Scientist: The target is the S4 RNA-binding domain of tyrosine--tRNA ligase from Mycoplasma mycoides subsp. mycoides SC, and the binder is a nanobody. Both are numbered sequentially along the chains shown.

Target sequence: TKVIDALIEVKAASSKREAREFLTNKAIMINNQIIEDENTLISSFDLIQNKYLLVKKGKKKYFVILIK

Starting nanobody: QVQLQESGGGLVQAGSSLRLACAATGSVSSILQMGWYRQAPGKQRGMVAIINGIGNTDYADSVKGRFTISRDNAKNTVYLQMNSLKPEDTATYYCHAVFLSYSYGRYGVDQYWGQGTQVTVSS

Predicted structure:
């Protein structure tokens, strides 16, 4: 799963266009690293408690991706 | 529910060190990230340092090299070691936590704040 699709799934973005804009503007952090490449695979990240990725959008907004 | 308790603030001279602690109590398995924010009078609250459950950190540029965040996972406590303190570091320091939540059949996150601890650095 690509990060751009995950952002839509967790409602951090409402569309691919919006998700691309957030990524390009360096508004998205995962594992406290800025993520810019929309093709980044969710599987490339270490998981909190082997289950979770924490997504930070901007300065104050957080979303969680649950990995099976 | 989780409660956050800060400690370790005080009045110190410039160049001194302080260590802040924040203990989380409640459901420890739901904590995804903890950190420290600060607010000086007339300013907006800003991030100082954050650490997640696998040890990834981020710091405000103004504190890099001087402050270190760490976490004791067994105690669900985060620490902020503040070295080489400057008058500009004077602020109320707030503990912040990001928790896994479950509502309406979905997983999400909630955020909680401590009551704050005052750090005052005199020149």
């Amino acid at each position: 799963t690509k990060v751009i699709d995950a952002l839509i799934e967790v409602k951090a973005a409402s569309s691919k266009r919006e998700a691309r804009e957030f990524l390009t503007n360096k508004a998205i952090m995962i594992n406290n690293q800025i993520i810019e490449d929309e093709n980044t695979l969710i599987s490339s990240f270490d998981l909190i408690q082997n289950k979770y990725l924490l997504v930070k959008k901007g300065k104050k907004k957080y979303f969680v991706i649950l990995i099976k | 529910q989780v409660q956050l308790q800060e400690s370790g603030g005080g009045l110190v001279q410039a160049g001194s060190s302080l260590r802040l602690a924040c203990a989380a109590t409640g459901s420890v398995s739901s904590i995804l990230q903890m950190g420290w924010y600060r607010q000086a009078p007339g300013k907006q609250r800003g991030m100082v340092a954050i650490i997640n459950g696998i040890g990834n950190t981020d710091y405000a540029d103004s504190v890099k090299g001087r402050f270190t965040i760490s976490r004791d996972n067994a105690k669900n406590t985060v620490y902020l070691q503040m070295n080489s303190l400057k008058p500009e570091d004077t602020a109320t320091y707030y503990c912040h936590a990001v928790f896994l939540s479950y509502s309406y059949g979905r997983y999400g996150v909630d955020q909680y704040w401590g009551q704050g601890t005052q750090v005052t650095v005199s020149s």

None of these binders has been made or tested; the structures and the effects on binding are all computed predictions.

The first variant has two changes: phenylalanine in place of Leu32 in CDR1, and tryptophan in place of Tyr107 in CDR3. How does it fare?

Colleague: It is a poorer predicted binder than the starting design, which stays the current lead. Phe32 still packs against the target's Ile48, Tyr52, Leu54 and Val64, as Leu32 does. Trp107 makes only slight contact with Val64 and Leu66, whereas Tyr107 packs firmly on Leu66. Nearby, the binder's Gln33, Asn56 and Leu100 each lose some packing. The larger rings may fit less well here, but the pair can't be separated.

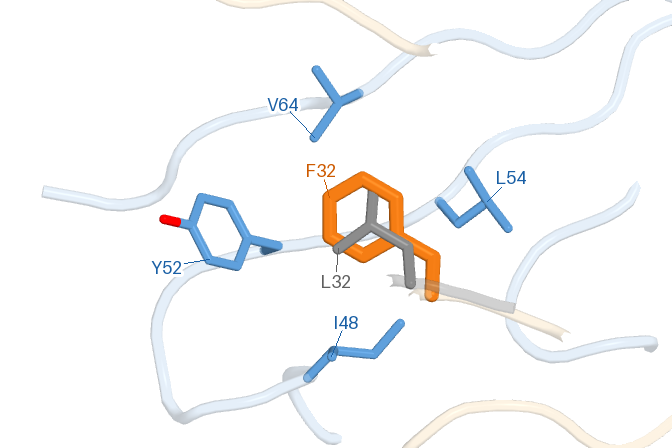
Phenylalanine in place of the binder's Leu32 (old side chain gray, new one orange), with the target's Ile48, Tyr52, Leu54 and Val64 in blue. The close-ups each come from a single predicted structure, whose polar contacts are dashed; some don't hold up in repeat predictions, and the text doesn't count them.

Scientist: Next, serine in place of Gly53, in CDR2.

Colleague: Predicted affinity rises, so Ser53 is carried forward. Like the glycine, it only grazes the target's Ile48. The clearer gains are elsewhere: the binder's Gln33 hydrogen-bonds to Asn32, Asp58 packs on Met29 and His96 packs on Tyr62, while Leu32 gives up Val64. Serine is small and polar, so it probably adds a side chain without crowding the target.

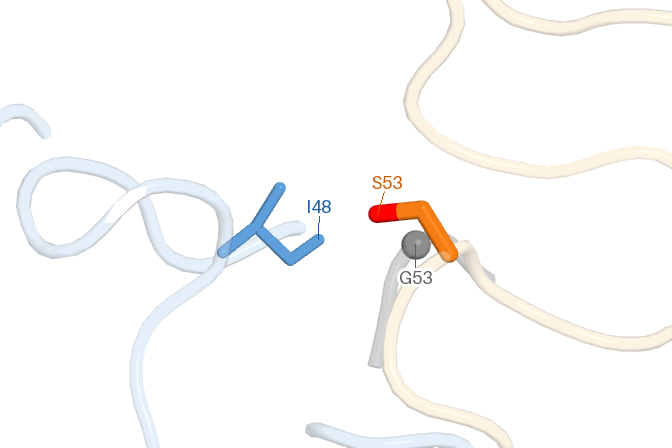
Serine in place of the binder's Gly53, shown with the target's Ile48.

Scientist: Now two changes to that lead: tyrosine in place of Asp58 in CDR2, and glycine in place of Arg106 in CDR3.

Colleague: This variant is expected to help, and both changes join the current lead. Asp58 packs on the target's Met29; Tyr58 keeps that contact and adds Ile34. A broad aromatic ring plausibly suits these two hydrophobic side chains better than a charged aspartate. Residue 106 has no steady target contact before or after, so its share is unknown. One loss comes along: Gln33 no longer hydrogen-bonds to Tyr62.

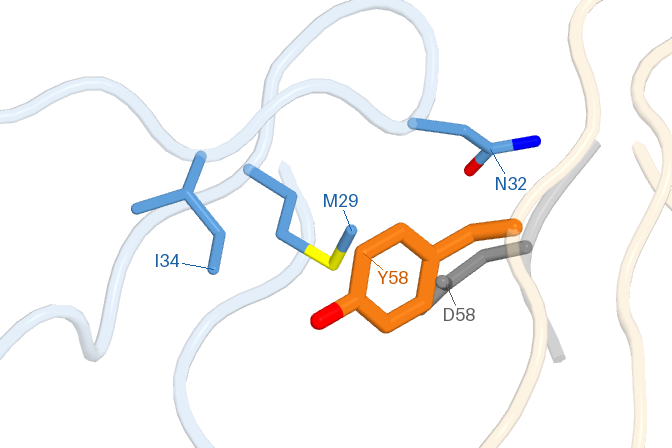
Tyrosine in place of the binder's Asp58, with the target's Met29, Asn32 and Ile34.

Scientist: What about histidine in place of Tyr58, together with arginine in place of His96 in CDR3?

Colleague: Predicted affinity falls sharply, and the current lead stands. His58 packs on the target's Met29 and Asn32 but loses Ile34. Arg96 still packs on Tyr62 and gains a hydrogen bond to the backbone of Lys60. Yet Gln111 loses its own contacts with Lys60 and Tyr62, and Tyr37 loses its hydrogen bond to Tyr62. Placing a positive arginine near the target's lysines may also cost something, though the two changes can't be told apart.

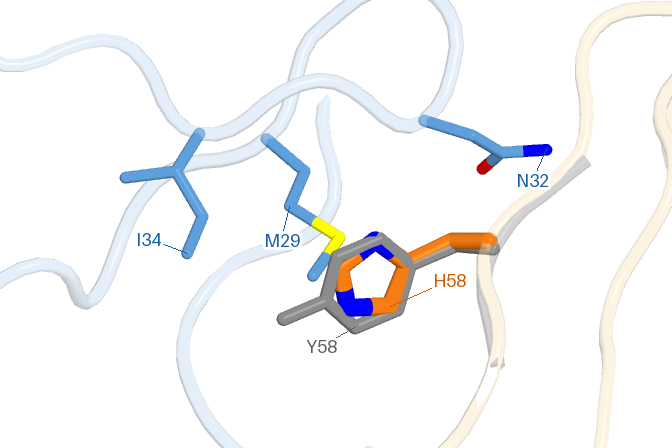
Histidine in place of the binder's Tyr58, with the target's Met29, Asn32 and Ile34.

Scientist: Then a CDR2 pair: asparagine in place of Ile51 and phenylalanine in place of Asn56.

Colleague: It is a much poorer predicted binder, so neither change is kept. In the lead, Asn56 packs on the target's Asn31 and its backbone hydrogen-bonds to Asn32. Phe56 has neither contact and merely brushes Asp46. Asn51 loses the slight touch that Ile51 has on Asn32. A likely factor is that a bulky, greasy ring is poorly matched to this polar stretch, but the blame can't be divided.

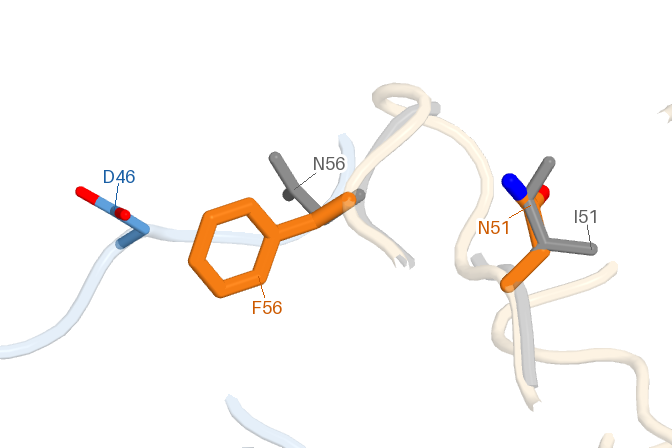
Phenylalanine in place of the binder's Asn56 and asparagine in place of Ile51, with the old binder laid onto the new pose and the target's Asp46 shown.

Scientist: Serine in place of Gly108, in CDR3?

Colleague: This one is expected to hurt badly, and Gly108 stays. The glycine lightly touches the target's Val64; Ser108 has no steady contact. Other contacts shift both ways: Gln44 and Ser53 gain hydrogen bonds to Lys59 and Gln49, while Ser29 and Tyr37 lose theirs to Gln49 and Tyr62. Perhaps the loop has little room for even a small side chain here, but the contacts alone don't account for so large a drop.

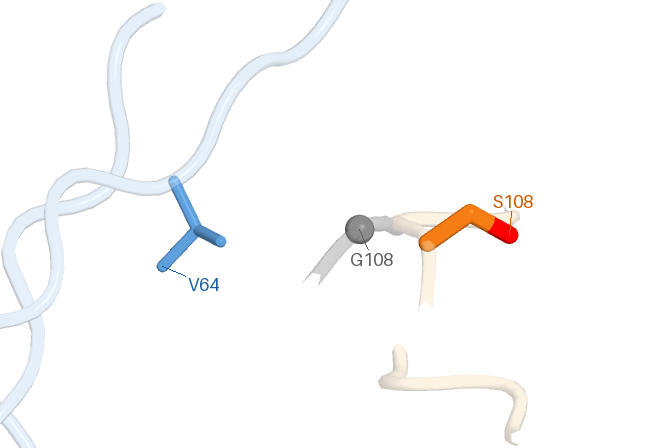
Serine in place of the binder's Gly108, shown with the target's Val64.

Scientist: And arginine in place of Phe99, also in CDR3?

Colleague: Predicted affinity rises, and Arg99 enters the current lead. Neither the phenylalanine nor the arginine has a steady contact with the target. Nearby, Tyr107 gains packing on Val64 while Val109 loses it. That looks like an even trade, so the contacts leave the gain unexplained.

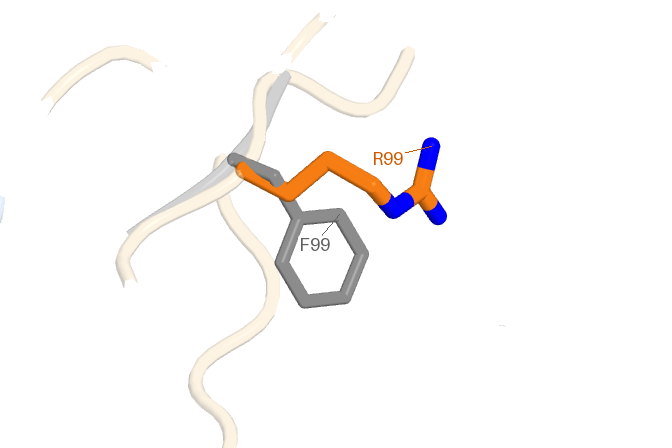
Arginine in place of the binder's Phe99, with no target residue close enough to be drawn.

Scientist: Back to CDR2, with arginine in place of Ser53.

Colleague: The variant is a far poorer predicted binder, and Ser53 remains. Arg53 does gain packing on the target's Gln49. Meanwhile Ser29 loses its backbone hydrogen bond to Gln49, Gln33 loses its hydrogen bond to Asn32, and Ile50 no longer packs on Asn32. The long side chain is probably too big for this spot, so its new contact comes at its neighbors' expense.

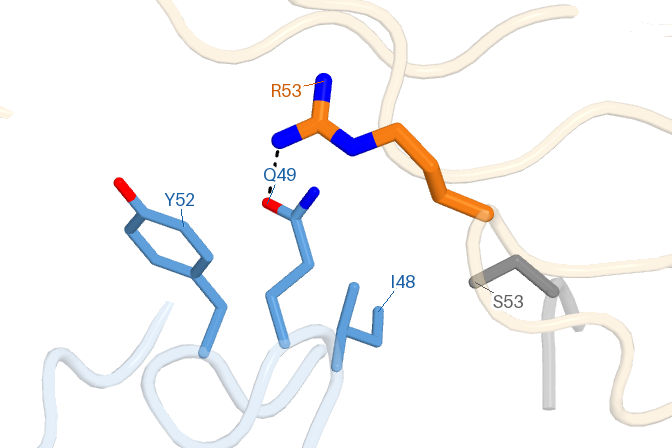
Arginine in place of the binder's Ser53, with the target's Ile48, Gln49 and Tyr52.

Scientist: Isoleucine in place of Leu32, plus alanine in place of Ser53?

Colleague: Together they are expected to hurt, so the lead is unchanged. The contacts hardly show why: residue 32 still packs on the target's Ile48 and Leu54, and residue 53 still just touches Ile48. Alanine lacks serine's polar hydroxyl and isoleucine is shaped differently from leucine, but nothing here says which matters.

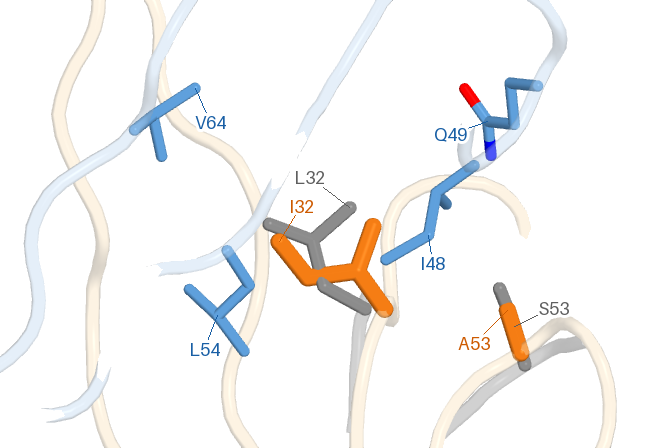
Isoleucine in place of the binder's Leu32 and alanine in place of Ser53, with the target's Ile48, Gln49, Leu54 and Val64.

Scientist: Try aspartate in place of Asn52 and lysine in place of Tyr58, both in CDR2.

Colleague: Predicted affinity drops a long way, and both original residues stay. Asp52 packs on the target's Ile48, where Asn52 lightly touches Asn31 and Asn32. Lys58 keeps Met29 and Asn32 but loses Ile34. Both changes put a charge beside a hydrophobic residue, a plausible cost, though their shares are unclear.

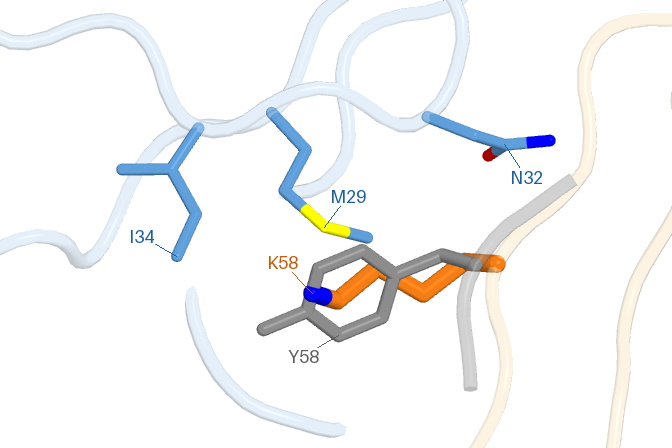
Lysine in place of the binder's Tyr58, with the target's Met29, Asn32 and Ile34.

Scientist: Histidine in place of Tyr107, on its own?

Colleague: Predicted affinity is essentially unchanged, so the current lead is kept. Tyr107 packs on the target's Tyr52, Val64 and Leu66. His107 gives up that packing and instead hydrogen-bonds to the backbone of Val64, through both its side chain and its own backbone. The new polar contacts may roughly pay for the lost hydrophobic ones.

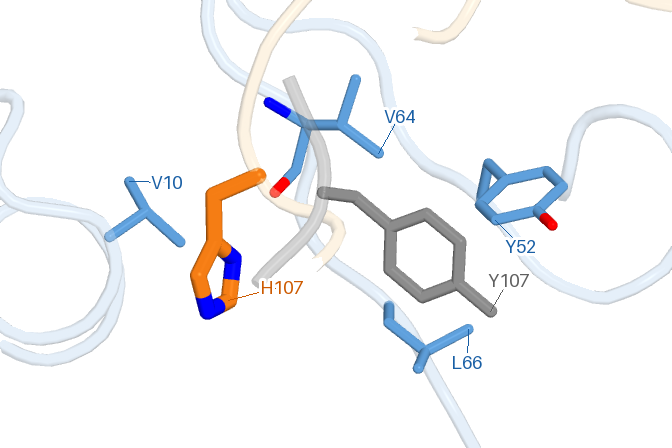
Histidine in place of the binder's Tyr107, with the target's Val10, Tyr52, Val64 and Leu66.

Scientist: And proline in place of Tyr107?

Colleague: Again there is no real difference, and Tyr107 stays. Pro107 keeps the packing on the target's Val64 but not on Tyr52 or Leu66, and Leu32 loses Ile48. Since two quite different residues match tyrosine, this position seems tolerant.

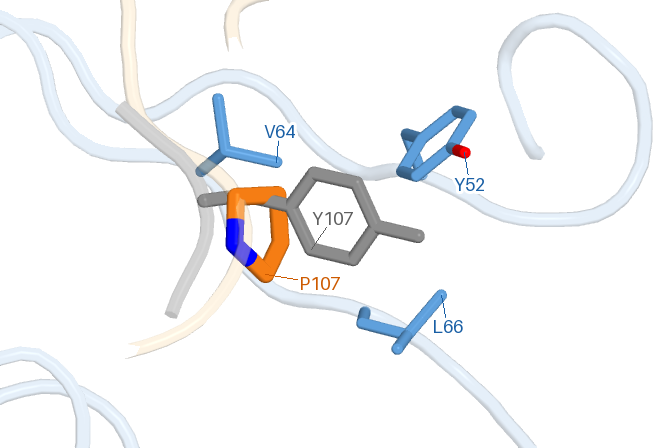
Proline in place of the binder's Tyr107, with the target's Tyr52, Val64 and Leu66.

Scientist: Serine in place of Ile50, in CDR2?

Colleague: It is a poorer predicted binder, so Ile50 is retained. Ile50 packs on the target's Asn32; Ser50 replaces that with a hydrogen bond to the same residue. Elsewhere, Leu32 loses Ile48, Tyr58 loses Ile34 and Tyr107 loses Tyr52, despite a few gains. The hydrogen bond probably doesn't make up for the missing hydrophobic bulk.

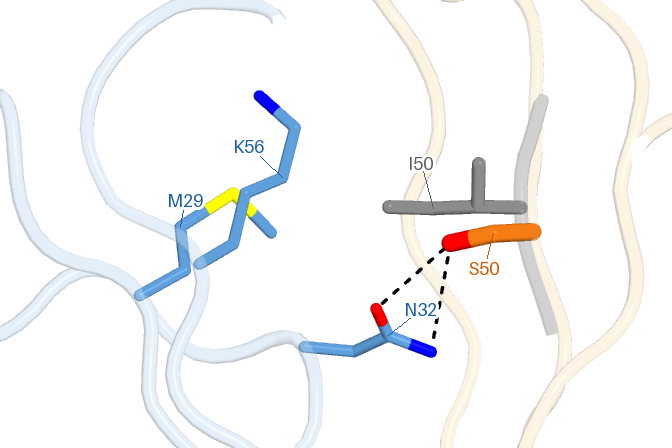
Serine in place of the binder's Ile50, with the target's Met29, Asn32 and Lys56.

Scientist: Suppose lysine replaces Tyr58 alone.

Colleague: That single change is expected to hurt severely, and Tyr58 holds its place. Lys58 packs only on the target's Met29, losing Asn32 and Ile34, and Tyr107 loses Tyr52 and Val64. A flexible charged chain is likely a weak substitute for the aromatic ring. This also shows that lysine here is enough to do great damage without the Asn52 change.

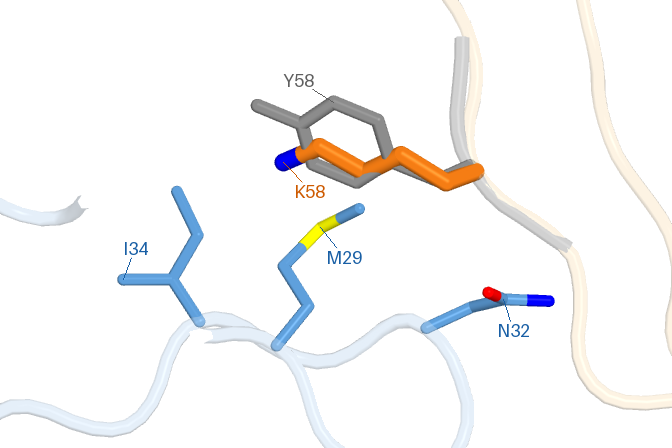
Lysine alone in place of the binder's Tyr58, with the target's Met29, Asn32 and Ile34.

Scientist: Valine in place of Ile51?

Colleague: The variant is predicted to bind about as well as the current lead, which is kept. Either residue just touches the target's Asn32. Valine is only slightly smaller and equally hydrophobic, which fits the lack of effect.

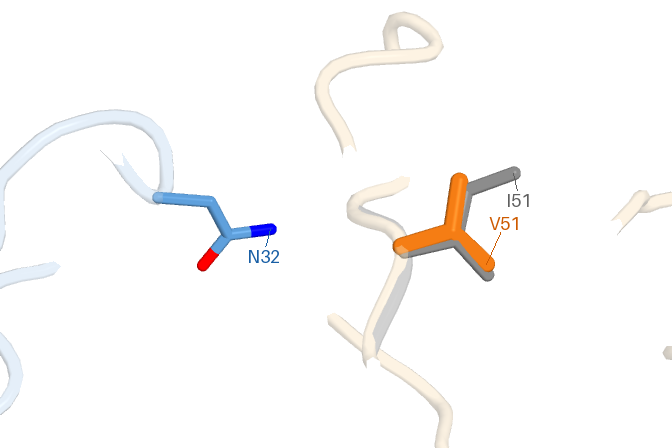
Valine in place of the binder's Ile51, shown with the target's Asn32.

Scientist: Threonine in place of Ile50?

Colleague: Predicted affinity falls steeply, so Ile50 stays. As with serine, packing on the target's Asn32 gives way to a hydrogen bond. Leu32 loses Ile48, and Tyr107 loses Tyr52 and Val64. Both replacements are smaller and more polar than isoleucine, the likely common problem; why threonine fares worse than serine isn't clear.

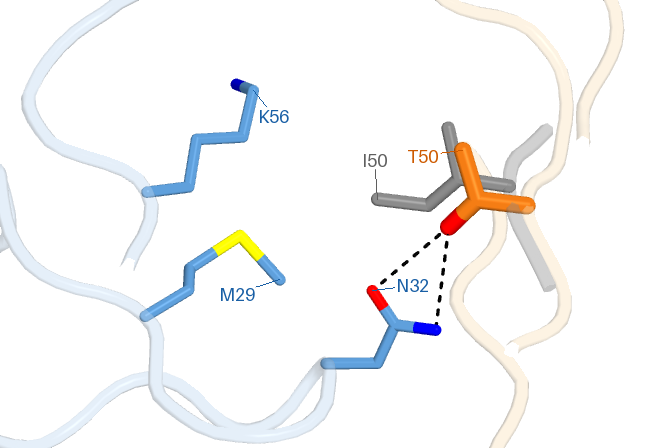
Threonine in place of the binder's Ile50, with the target's Met29, Asn32 and Lys56.

Scientist: Proline in place of Tyr58, with methionine in place of Leu100 in CDR3?

Colleague: This pair makes a far poorer predicted binder, and the lead doesn't change. Pro58 packs on the target's Asn32 but loses Met29 and Ile34. Met100 keeps Leu100's packing on Tyr52 and Val64. Asn56 also loses its contacts with Asn31 and Asn32. Losing the aromatic ring probably contributes, but methionine's part isn't isolated.

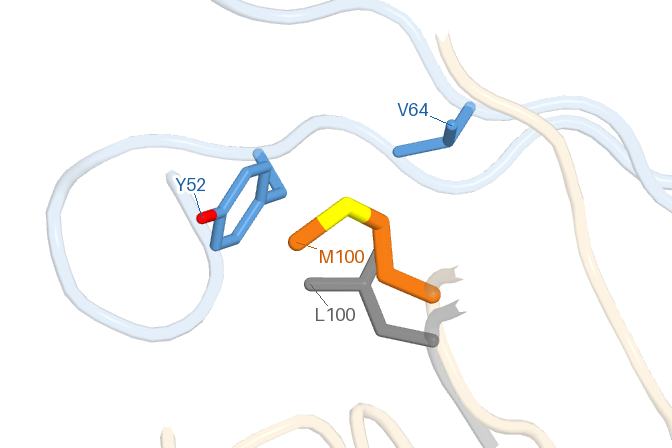
Methionine in place of the binder's Leu100, with the target's Tyr52 and Val64.

Scientist: Alanine in place of Asn52?

Colleague: Predicted affinity falls heavily, and Asn52 is kept. Asn52 only lightly touches the target's Asn31 and Asn32, and Ala52 still brushes Asn32. Val98 loses Leu54, and Tyr107 loses Tyr52 and Val64, while Gln33 and Asn56 gain hydrogen bonds. Losing asparagine's polar group may matter, but the contacts don't fully explain the size of the drop.

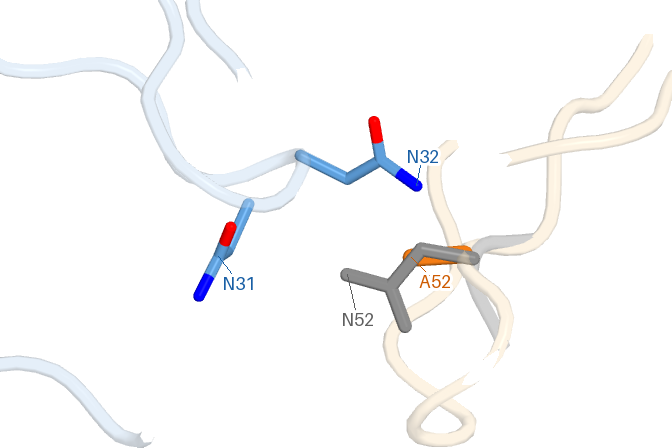
Alanine in place of the binder's Asn52, with the target's Asn31 and Asn32.

Scientist: Which design is best overall, then?

Colleague: The one carrying Ser53, Tyr58, Arg99 and Gly106, which is predicted to bind far better than the starting design.

Final nanobody: QVQLQESGGGLVQAGSSLRLACAATGSVSSILQMGWYRQAPGKQRGMVAIINSIGNTYYADSVKGRFTISRDNAKNTVYLQMNSLKPEDTATYYCHAVRLSYSYGGYGVDQYWGQGTQVTVSS

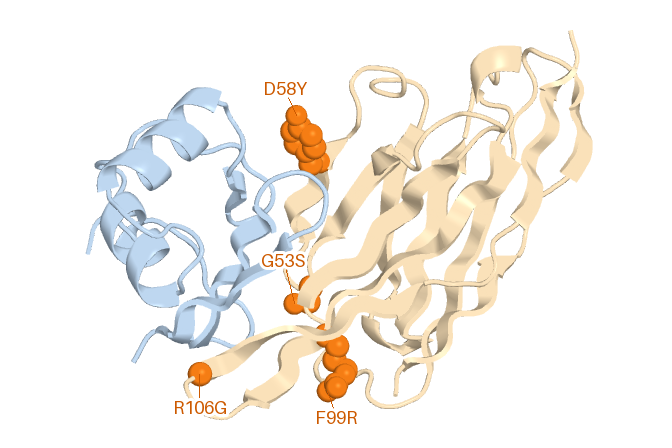
The whole final complex, with the target in pale blue, the binder in pale orange and the side chains that differ from the start as orange spheres.

Scientist: So what does this target want from a binder?

Colleague: The predictions favor a hydrophobic center with a well-fitted polar edge. In CDR2, position 58 wants an aromatic tyrosine over the target's Met29, Asn32 and Ile34. Lysine alone is very costly there, and histidine and proline appear only in losing pairs. Position 50 wants hydrophobic bulk against Asn32, not a small hydroxyl side chain.

Scientist: And the rest of CDR2?

Colleague: Keep Asn52, since alanine alone is costly. Position 53 favors small, polar serine over glycine, and long arginine is best avoided. Valine serves as well as isoleucine at 51. Asn56 looks worth keeping for its contacts with the target's Asn31 and Asn32, though it was changed only alongside Ile51.

Scientist: What about CDR1 and CDR3?

Colleague: Leu32 packs on the target's Ile48 and Leu54. Its replacements did worse, but always with a second change, so that preference is tentative. In CDR3, Val98, Leu100 and Val109 offer hydrophobic side chains to Leu54, Tyr52, Tyr62 and Val64, while Gln111 hydrogen-bonds to the backbone of Lys60; none of these has been tested by a change of its own. Keep Gly108 free of a side chain. Position 107 is forgiving: tyrosine, histidine and proline come out alike. Arg99 is favored over phenylalanine without touching the target, a reminder that contacts don't explain everything.